The target is the putative CRISPR system CASCADE complex protein CasB from Anaerococcus.

Target sequence: MNKETNVYKTSKHILTYLENTKKESSTKAILAQLRNSINKDLGENIESLAFIFSMIPEDKLGTGKNLNYYEQTILTTLQLYAIYQQGVDRSVIYRNEDFPYKSLGQSLRSLRNPEDKSANKSVDLRFNSLISSPNYRMLEYRLRQIIKLLKAKSEEQVDFFSLSNDLYAYLLGDVNPIRIKWARDYYWNITR

Starting nanobody, numbered sequentially along the chain: QVQLQESGGGLVQAGGSLRLSCAASGTIDSIVATGWYRQAPGKEREFVATIFLFGGTNYADSVKGRFTISRDNAKNTVYLQMNSLKPEDTAVYYCAVILENPDGPGLEYAYWGQGTQVTVSS

Backbone model:
């Protein structure tokens, strides 16, 4: 499977720009606009949309009144990044030349205590609810909640580029491989 | 602008097997799924199987357990392995690519192959 899809590459391009410039006041404003765009209609998100449309390849931009799946994937990915990096000086983006891909399940595994199953009841319920999300709107909500927990409880780096692939797969209806991947990676330490 | 070339059709006895190939070329970056459809004489075209960009698959009930769809990304080729063939499987088989609708949410069938004949004799 080719992991470096168009959404992966675009997410990598945009997030690399944002991470490299995150101390600049203009980037801080963009990140705040992205956080403020959550749960708002498109007409209420003009600043965030202007940024996204300026960074997305022209041949991937839509012409309709609703975002296409490509645009929606990029928006969600950037919103999650904007939340996760807020108030954090270190890099929050996972990068590794030898192991370039890290699933969300791998990152969320850091929330588990392998030696105390009773301590994992709450986070396991959240994780199971996340992977069982019935639609993209609910997935986005549950992702925001669990990534805030991850931020509060860890210094884990997240592979937002691979995450954008998984979000796109969800919009396409291509969900079962993603659910299985996340679950296998999240529960790994428990079964071994 | 995607070009699709089906191959692998032919005549086979009931209980036999065939493997269809659908090779894609051109501007394939937009393909989010590839499907197989079939049309028997005097009948409407019907869904057989689909494979999505990230590996999800769907099958028509009439072929579940007998047919397997797969993809070789290096060759940009989608395969339909057809086992335990029945005379009822006789049809022209078409591959089709599904693109994301660029102008809003949704998917659309954008390109179809020319078709390949599969004939299952009793």
């Amino acid at each position: 499977m080719n992991k470096e899809t168009n959404v992966y590459k675009t997410s990598k391009h945009i997030l690399t720009y944002l991470e490299n410039t995150k101390k600049e006041s203009s980037t801080k404003a963009i990140l705040a606009q992205l956080r403020n765009s959550i749960n708002k209609d498109l007409g209420e998100n003009i600043e965030s949309l202007a940024f996204i449309f300026s960074m997305i390849p022209e041949d991937k931009l839509g012409t309709g009144k609703n975002l296409n799946y490509y645009e929606q994937t990029i928006l969600t990915t950037l919103q999650l990044y904007a939340i996760y990096q807020q108030g954090v000086d270190r890099s929050v983006i996972y990068r590794n030349e030898d192991f370039p891909y890290k699933s969300l399940g791998q990152s969320l595994r850091s929330l588990r205590n392998p030696e105390d199953k009773s301590a994992n009841k709450s986070v396991d319920l959240r994780f199971n609810s996340l992977i069982s999300s019935p639609n993209y709107r609910m997935l986005e909500y549950r992702l925001r909640q669990i990534i805030k927990l991850l931020k509060a409880k860890s210094e884990e780096q997240v592979d937002f580029f691979s995450l954008s692939n998984d979000l796109y797969a969800y919009l396409l209806g291509d969900v079962n491989p993603i659910r299985i991947k996340w679950a296998r990676d999240y529960y790994w330490n428990i079964t071994r | 602008q995607v070009q699709l070339q089906e191959s692998g059709g032919g005549l086979v006895q009931a209980g036999g097997s065939l493997r269809l190939s659908c090779a894609a070329s051109g501007t394939i970056d937009s393909i989010v799924a590839t499907g197989w459809y079939r049309q028997a004489p005097g009948k409407e075209r019907e869904f057989v199987a689909t494979i999505f960009l990230f590996g999800g698959t769907n099958y028509a009930d009439s072929v579940k357990g007998r047919f397997t769809i797969s993809r070789d990304n290096a060759k940009n080729t989608v395969y339909l392995q057809m086992n335990s063939l029945k005379p009822e499987d006789t049809a022209v088989y078409y591959c089709a690519v599904i693109l994301e609708n660029p102008d809003g949410p949704g998917l659309e069938y954008a390109y179809w192959g020319q078709g390949t004949q599969v004939t299952v004799s009793s």

All structures and binding effects here are inferred by computation, not observed in experiments.

## Mutant 1: Pro102→Tyr

The binder's Pro102, in CDR3, hydrogen-bonds through its backbone to target Asn68. After Pro102→Tyr, is the binder predicted to attach better than before?

No, far less well. The mutant cannot be placed reliably on the target, so no contacts explain the result. The starting design remains the running best.

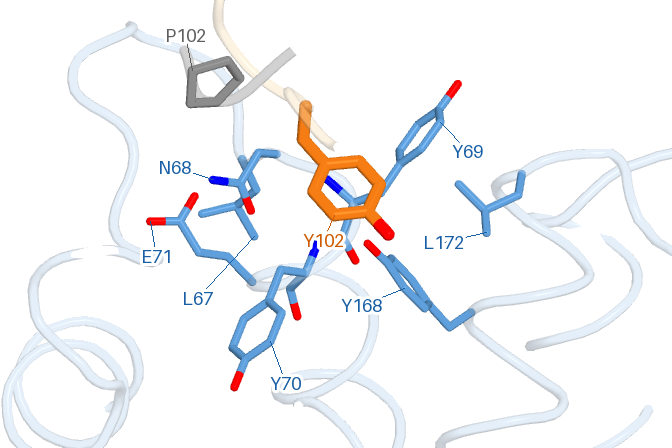
Pro102→Tyr laid onto the earlier pose near target Asn68, Tyr69 and Tyr70, with the old side chain gray, the new one orange and target residues blue. The close-ups each come from a single predicted structure, whose polar contacts are dashed; the description keeps to bonds found in a majority of the models.

## Mutant 2: Tyr109→Phe

Tyr109, in the binder's CDR3, has no lasting contact with the target. Would Tyr109→Phe be expected to bind more weakly than the running best, or more strongly?

Probably neither. Phe109 also stays clear of the target, so the missing hydroxyl likely has no role at the interface. The swap is dropped.

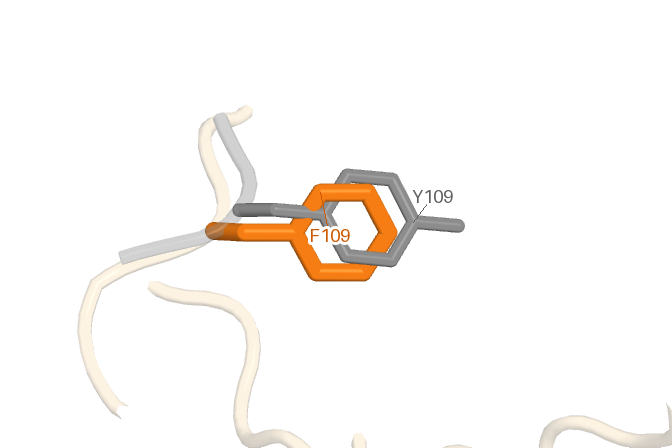
Tyr109→Phe, with no target residue close enough to draw.

## Mutant 3: Asp29→Leu

The binder's Asp29, in CDR1, only grazes target Lys60. What is the predicted binding outcome of Asp29→Leu?

A large reduction, with no dependable binding mode, and the swap is discarded. So faint a contact hardly explains this, though losing a negative charge near the lysine may contribute.

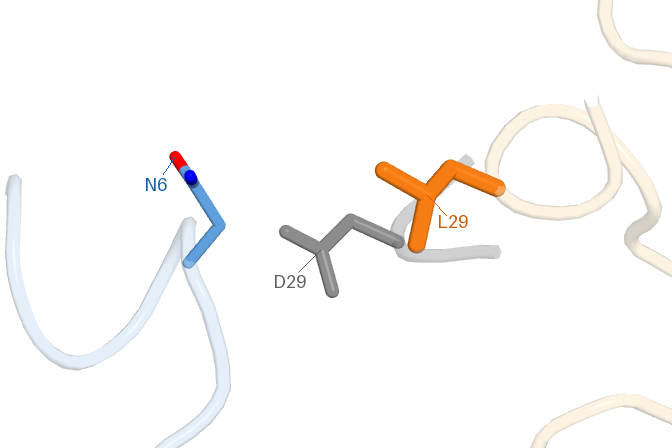
Asp29→Leu beside target Asn6.

## Mutant 4: Ser30→Asp and Phe52→Tyr

In the binder, Ser30 (CDR1) brushes target Lys60, and Phe52 (CDR2) rests against target Asp174. Do Ser30→Asp and Phe52→Tyr give the target a stronger predicted partner?

Yes, and this mutant becomes the running best. Asp30 forms a salt bridge with Lys60 and Tyr52 stays against Asp174, while binder Leu53 loses touch with target Tyr168. The new charge pair is a plausible reason, but neither swap is tested alone.

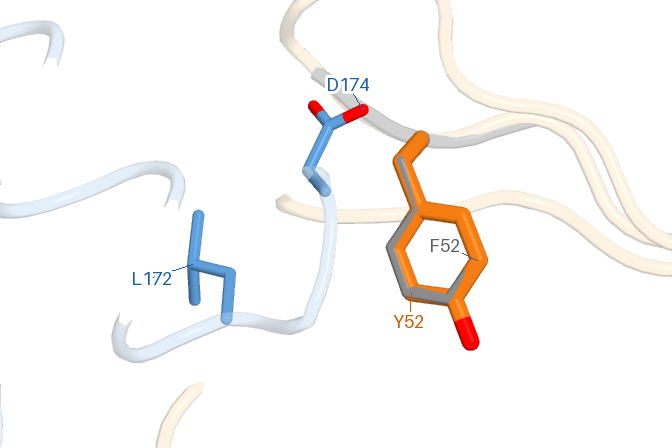
Phe52→Tyr beside target Leu172 and Asp174.

## Mutant 5: Pro102→Tyr

With Asp30 and Tyr52 in place, binder Pro102 still makes its backbone hydrogen bond to target Asn68. Is Pro102→Tyr now a predicted gain, loss or wash?

A gain, and it is carried forward. Tyr102 keeps that bond and lays its ring against target Lys60 and Tyr70. Binder Leu53 regains target Tyr168, and binder Asp103 adds a backbone bond to target Thr63.

The ring probably helps by covering more surface. Since the same swap fares badly in mutant 1, its value seems to depend on Asp30, Tyr52 or both.

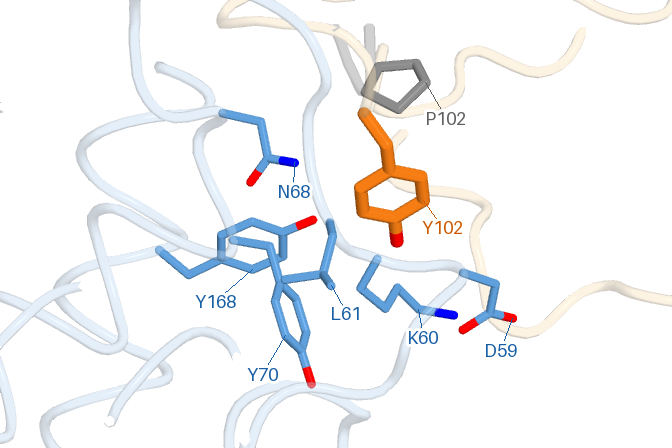
Pro102→Tyr among target Lys60, Asn68 and Tyr70.

## Mutant 6: Asp103→Thr and Pro105→Leu

In the binder's CDR3, Asp103 hydrogen-bonds to target Thr63 and pairs its backbone with those of Thr63 and Gly64. Binder Pro105 sits against target Asn66 and Tyr69. How do Asp103→Thr and Pro105→Leu change predicted binding?

They erode it severely, leaving no trustworthy pose, and the pair is dropped. Losing proline's rigidity may unsettle the loop, but this mutant cannot separate the two swaps.

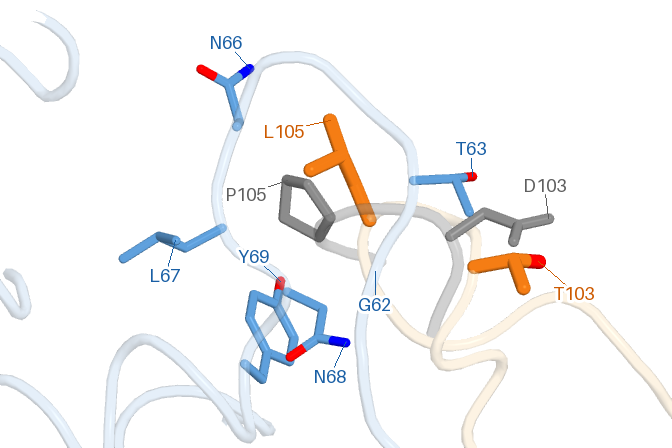
Asp103→Thr and Pro105→Leu near target Thr63, Asn66 and Tyr69.

## Mutant 7: Phe54→Gln

The binder's Phe54, in CDR2, nestles among target Met1, Thr5, Asn165, Tyr168, Ala169, Leu172 and Asp174, its backbone hydrogen-bonding to Asp174. After Phe54→Gln, is the binder expected to attach better?

No, much less well, and the model finds no convincing placement. Flexible, polar glutamine is probably a poor substitute for a flat, hydrophobic ring in this niche. Phe54 stays.

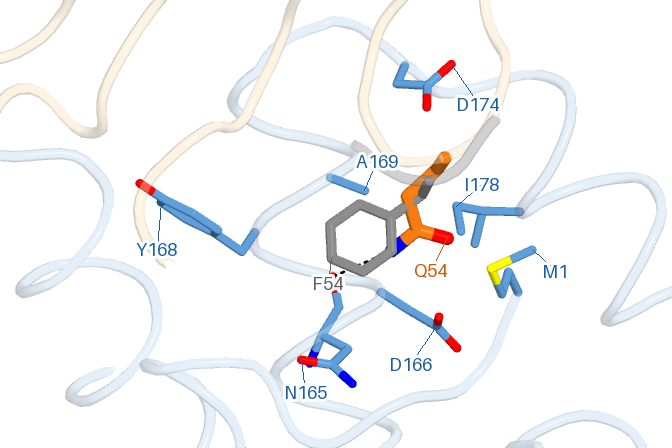
Phe54→Gln near target Asn165, Tyr168, Ala169 and Asp174.

## Mutant 8: Tyr52→Leu

The binder's Tyr52 leans on target Asp174. Would Tyr52→Leu be predicted to bind more weakly than the running best, or more strongly?

Much more weakly. The binder shifts, putting Leu52 against target Tyr17 and Met55, and binder Phe54 and Glu100 no longer press on target Tyr168. Both phenylalanine and tyrosine support the original pose, so an aromatic ring here probably helps seat CDR2. Tyr52 is kept.

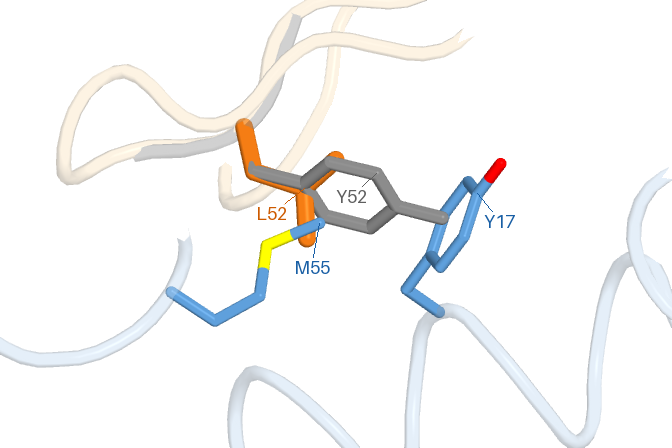
Tyr52→Leu near target Tyr17 and Met55, with the old binder laid onto the new pose.

## Mutant 9: Leu99→Lys

Leu99, in the binder's CDR3, makes no consistent contact with the target. What is the computed binding outcome of Leu99→Lys?

An improvement, making this the running best. Lys99 has no regular target contact either. Binder Glu100 settles against target Asn68, binder Leu53 and Glu100 lose their packing with target Tyr168, and binder Asp30 nears the like-charged target Asp59. These shifts do not explain the gain, which may come indirectly from loop shape or overall charge.

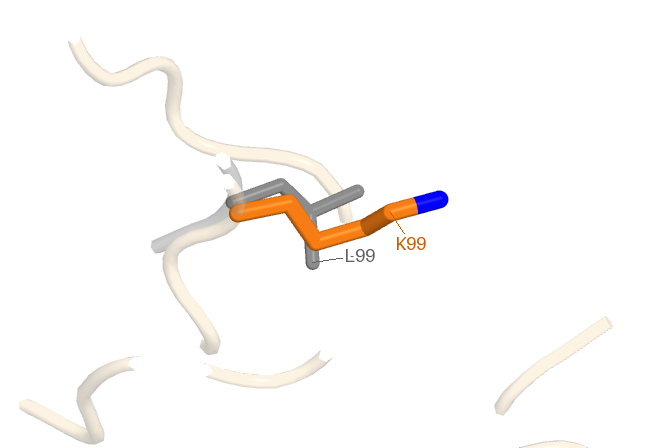
Leu99→Lys, with no target residue within drawing range.

## Mutant 10: Gly56→Met and Asp103→Ser

The binder's Gly56, in CDR2, makes a backbone hydrogen bond to target Asp174, and binder Asp103 bonds to target Thr63. Do Gly56→Met and Asp103→Ser give the target a stronger predicted partner?

No, a far weaker one with no reliable pose, so neither is kept. Methionine may crowd the site or disfavor a backbone turn that glycine allows, though its effect is not isolated.

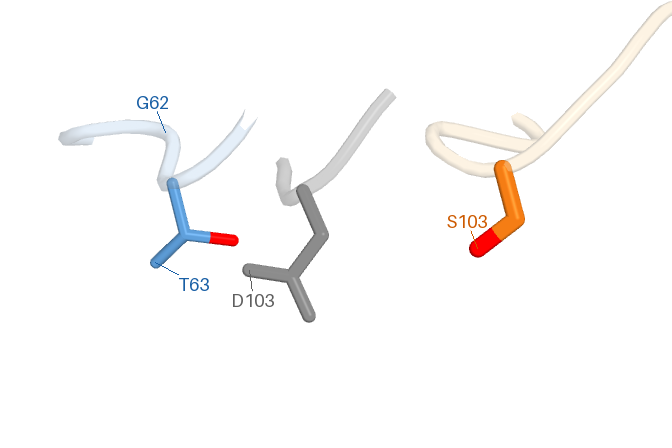
Asp103→Ser laid onto the earlier pose beside target Gly62 and Thr63.

## Mutant 11: Asp103→Thr

Binder Asp103 still hydrogen-bonds to target Thr63. Is Asp103→Thr alone a predicted gain, loss or wash?

A wash, so Asp103 stays. Thr103 bonds backbone to backbone with target Thr63 and Gly64. Binder Pro105 gains contact with target Asn68 as binder Glu100 loses it, and binder Asp30 moves off target Asp59.

Backbone bonding apparently makes up for the carboxylate. This casts suspicion on Pro105→Leu in mutant 6, although that design lacks Lys99.

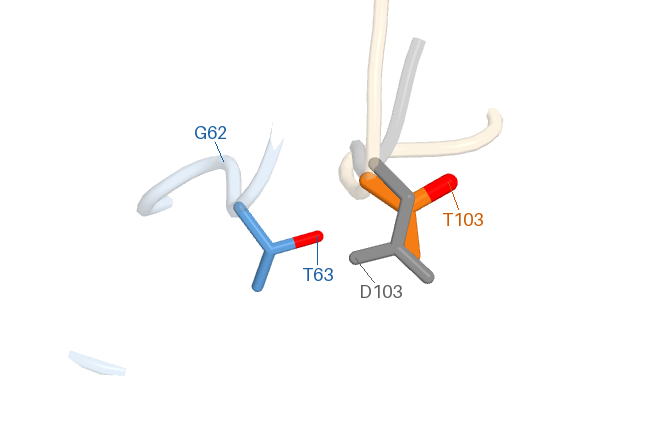
Asp103→Thr beside target Gly62 and Thr63.

## Mutant 12: Phe54→Thr

Binder Phe54 now lies against target Thr5, Asn165, Ala169 and Asp174, with its backbone bond to Asp174. How does Phe54→Thr change modelled binding?

It erodes binding sharply and is discarded. Thr54 hydrogen-bonds to Asp174 but gives up the ring's packing. Binder Gly56 loses its bond to Asp174, and binder Val32 leaves target Tyr168. New contacts from binder Tyr52 to target Gly173 and binder Glu100 to Tyr168 do not compensate. As with glutamine, a polar side chain seems unable to replace the ring.

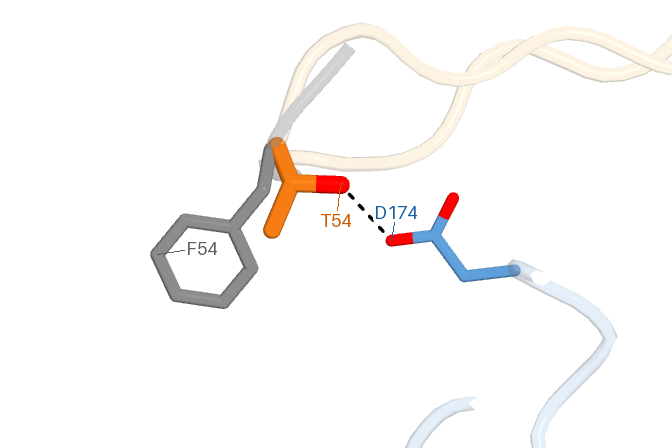
Phe54→Thr beside target Asp174, with the old binder laid onto the new pose.

## Mutant 13: Asp30→Ser and Glu100→Asp

Binder Asp30 forms a salt bridge with target Lys60, close to target Asp59. Binder Glu100, in CDR3, lies against target Asn68 and Tyr69 and hydrogen-bonds to Tyr168 and the backbone of Tyr69 and Tyr70. After Asp30→Ser and Glu100→Asp, is the binder predicted to attach better?

No, far less well, and both are dropped. Ser30 has no lasting contact, and Asp100 keeps only the Tyr168 bond. Binder Val32, Phe54 and Asp103 also lose contacts. Aspartate is probably too short to reach the target's backbone, but the lost salt bridge may matter too.

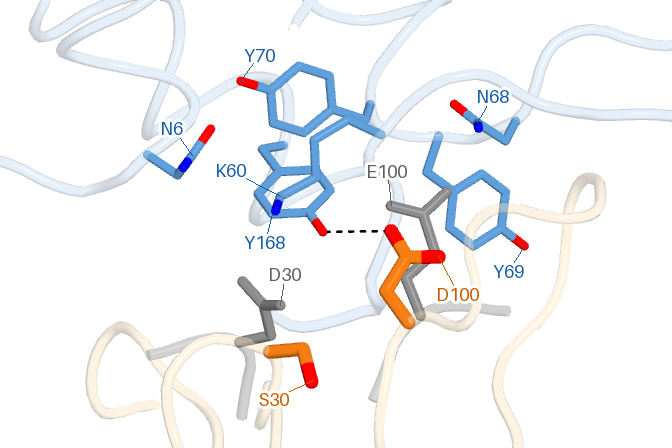
Asp30→Ser and Glu100→Asp near target Lys60, Tyr69, Tyr70 and Tyr168.

## Mutant 14: Asp103→Gly

The binder's Asp103 has its hydrogen bond to target Thr63. Would Asp103→Gly be expected to bind more weakly, or more strongly?

About equally, and the running best is unchanged. Gly103 bonds to Thr63 through its backbone, and binder Phe54 picks up target Met1. The side chain at 103 looks dispensable, which makes Gly56→Met the likelier cause of the loss in mutant 10.

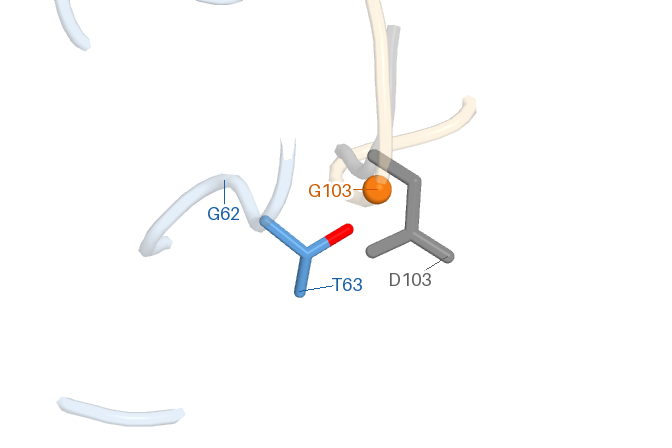
Asp103→Gly beside target Gly62 and Thr63.

## Mutant 15: Asn101→Asp

Asn101, in the binder's CDR3, just skims target Asn68. What is the predicted binding outcome of Asn101→Asp?

No meaningful shift, so the swap is not kept. Asp101 remains on the fringe, while binder Tyr102 adds packing against Asn68. The new charge likely has no partner to engage.

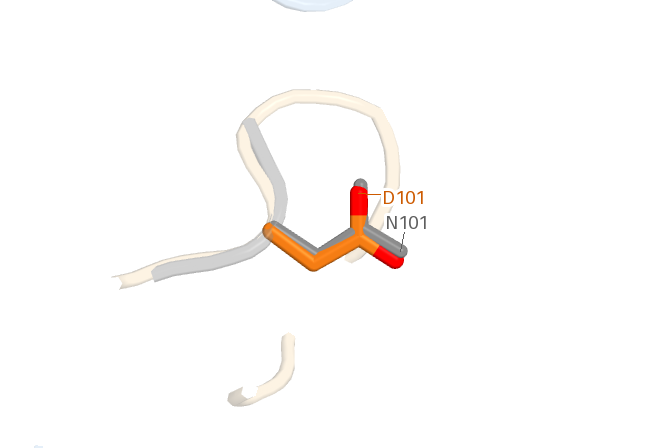
Asn101→Asp, with no target residue near enough to show.

## The best design

The best overall is mutant 9, which carries Ser30→Asp, Phe52→Tyr, Leu99→Lys and Pro102→Tyr. It is predicted to bind far better than the starting design, with a confidently modelled interface.

Final sequence: QVQLQESGGGLVQAGGSLRLSCAASGTIDDIVATGWYRQAPGKEREFVATIYLFGGTNYADSVKGRFTISRDNAKNTVYLQMNSLKPEDTAVYYCAVIKENYDGPGLEYAYWGQGTQVTVSS

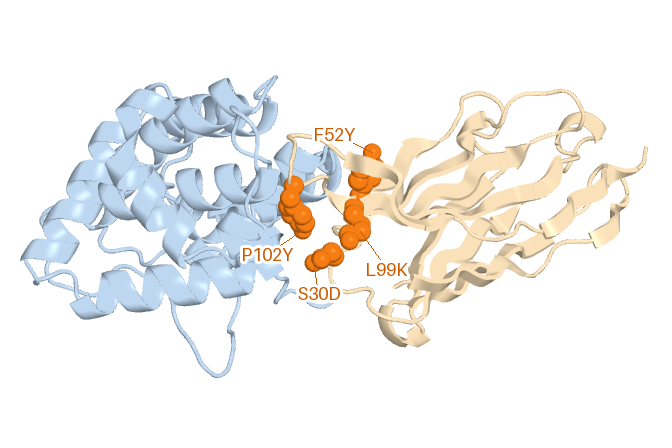
The whole final complex, with the target pale blue, the binder pale orange and the side chains that differ from the start as orange spheres.

## What this target wants

In the binder's CDR2, the predictions favor an aromatic ring at 52 against target Asp174 and phenylalanine at 54 against target Thr5, Asn165 and Ala169. In CDR1, they favor an acid at 30 facing target Lys60, with Val32 retained against target Tyr168 and Leu172.

In CDR3, the favored design uses the long Glu100 to reach the backbone of target Tyr69 and Tyr70, with Pro105 and Leu107 against Tyr69. Tyrosine at 102 covers target Lys60 and Tyr70, helping once Asp30 and Tyr52 are present. Lysine at 99 is favored for unclear reasons, while binder positions 101, 103 and 109 tolerate some change.

The predictions argue against leucine at 29 or 52 and against glutamine or threonine at 54. They also caution against replacing Gly56 or Pro105 and against shortening Glu100, although those swaps are tested only in pairs.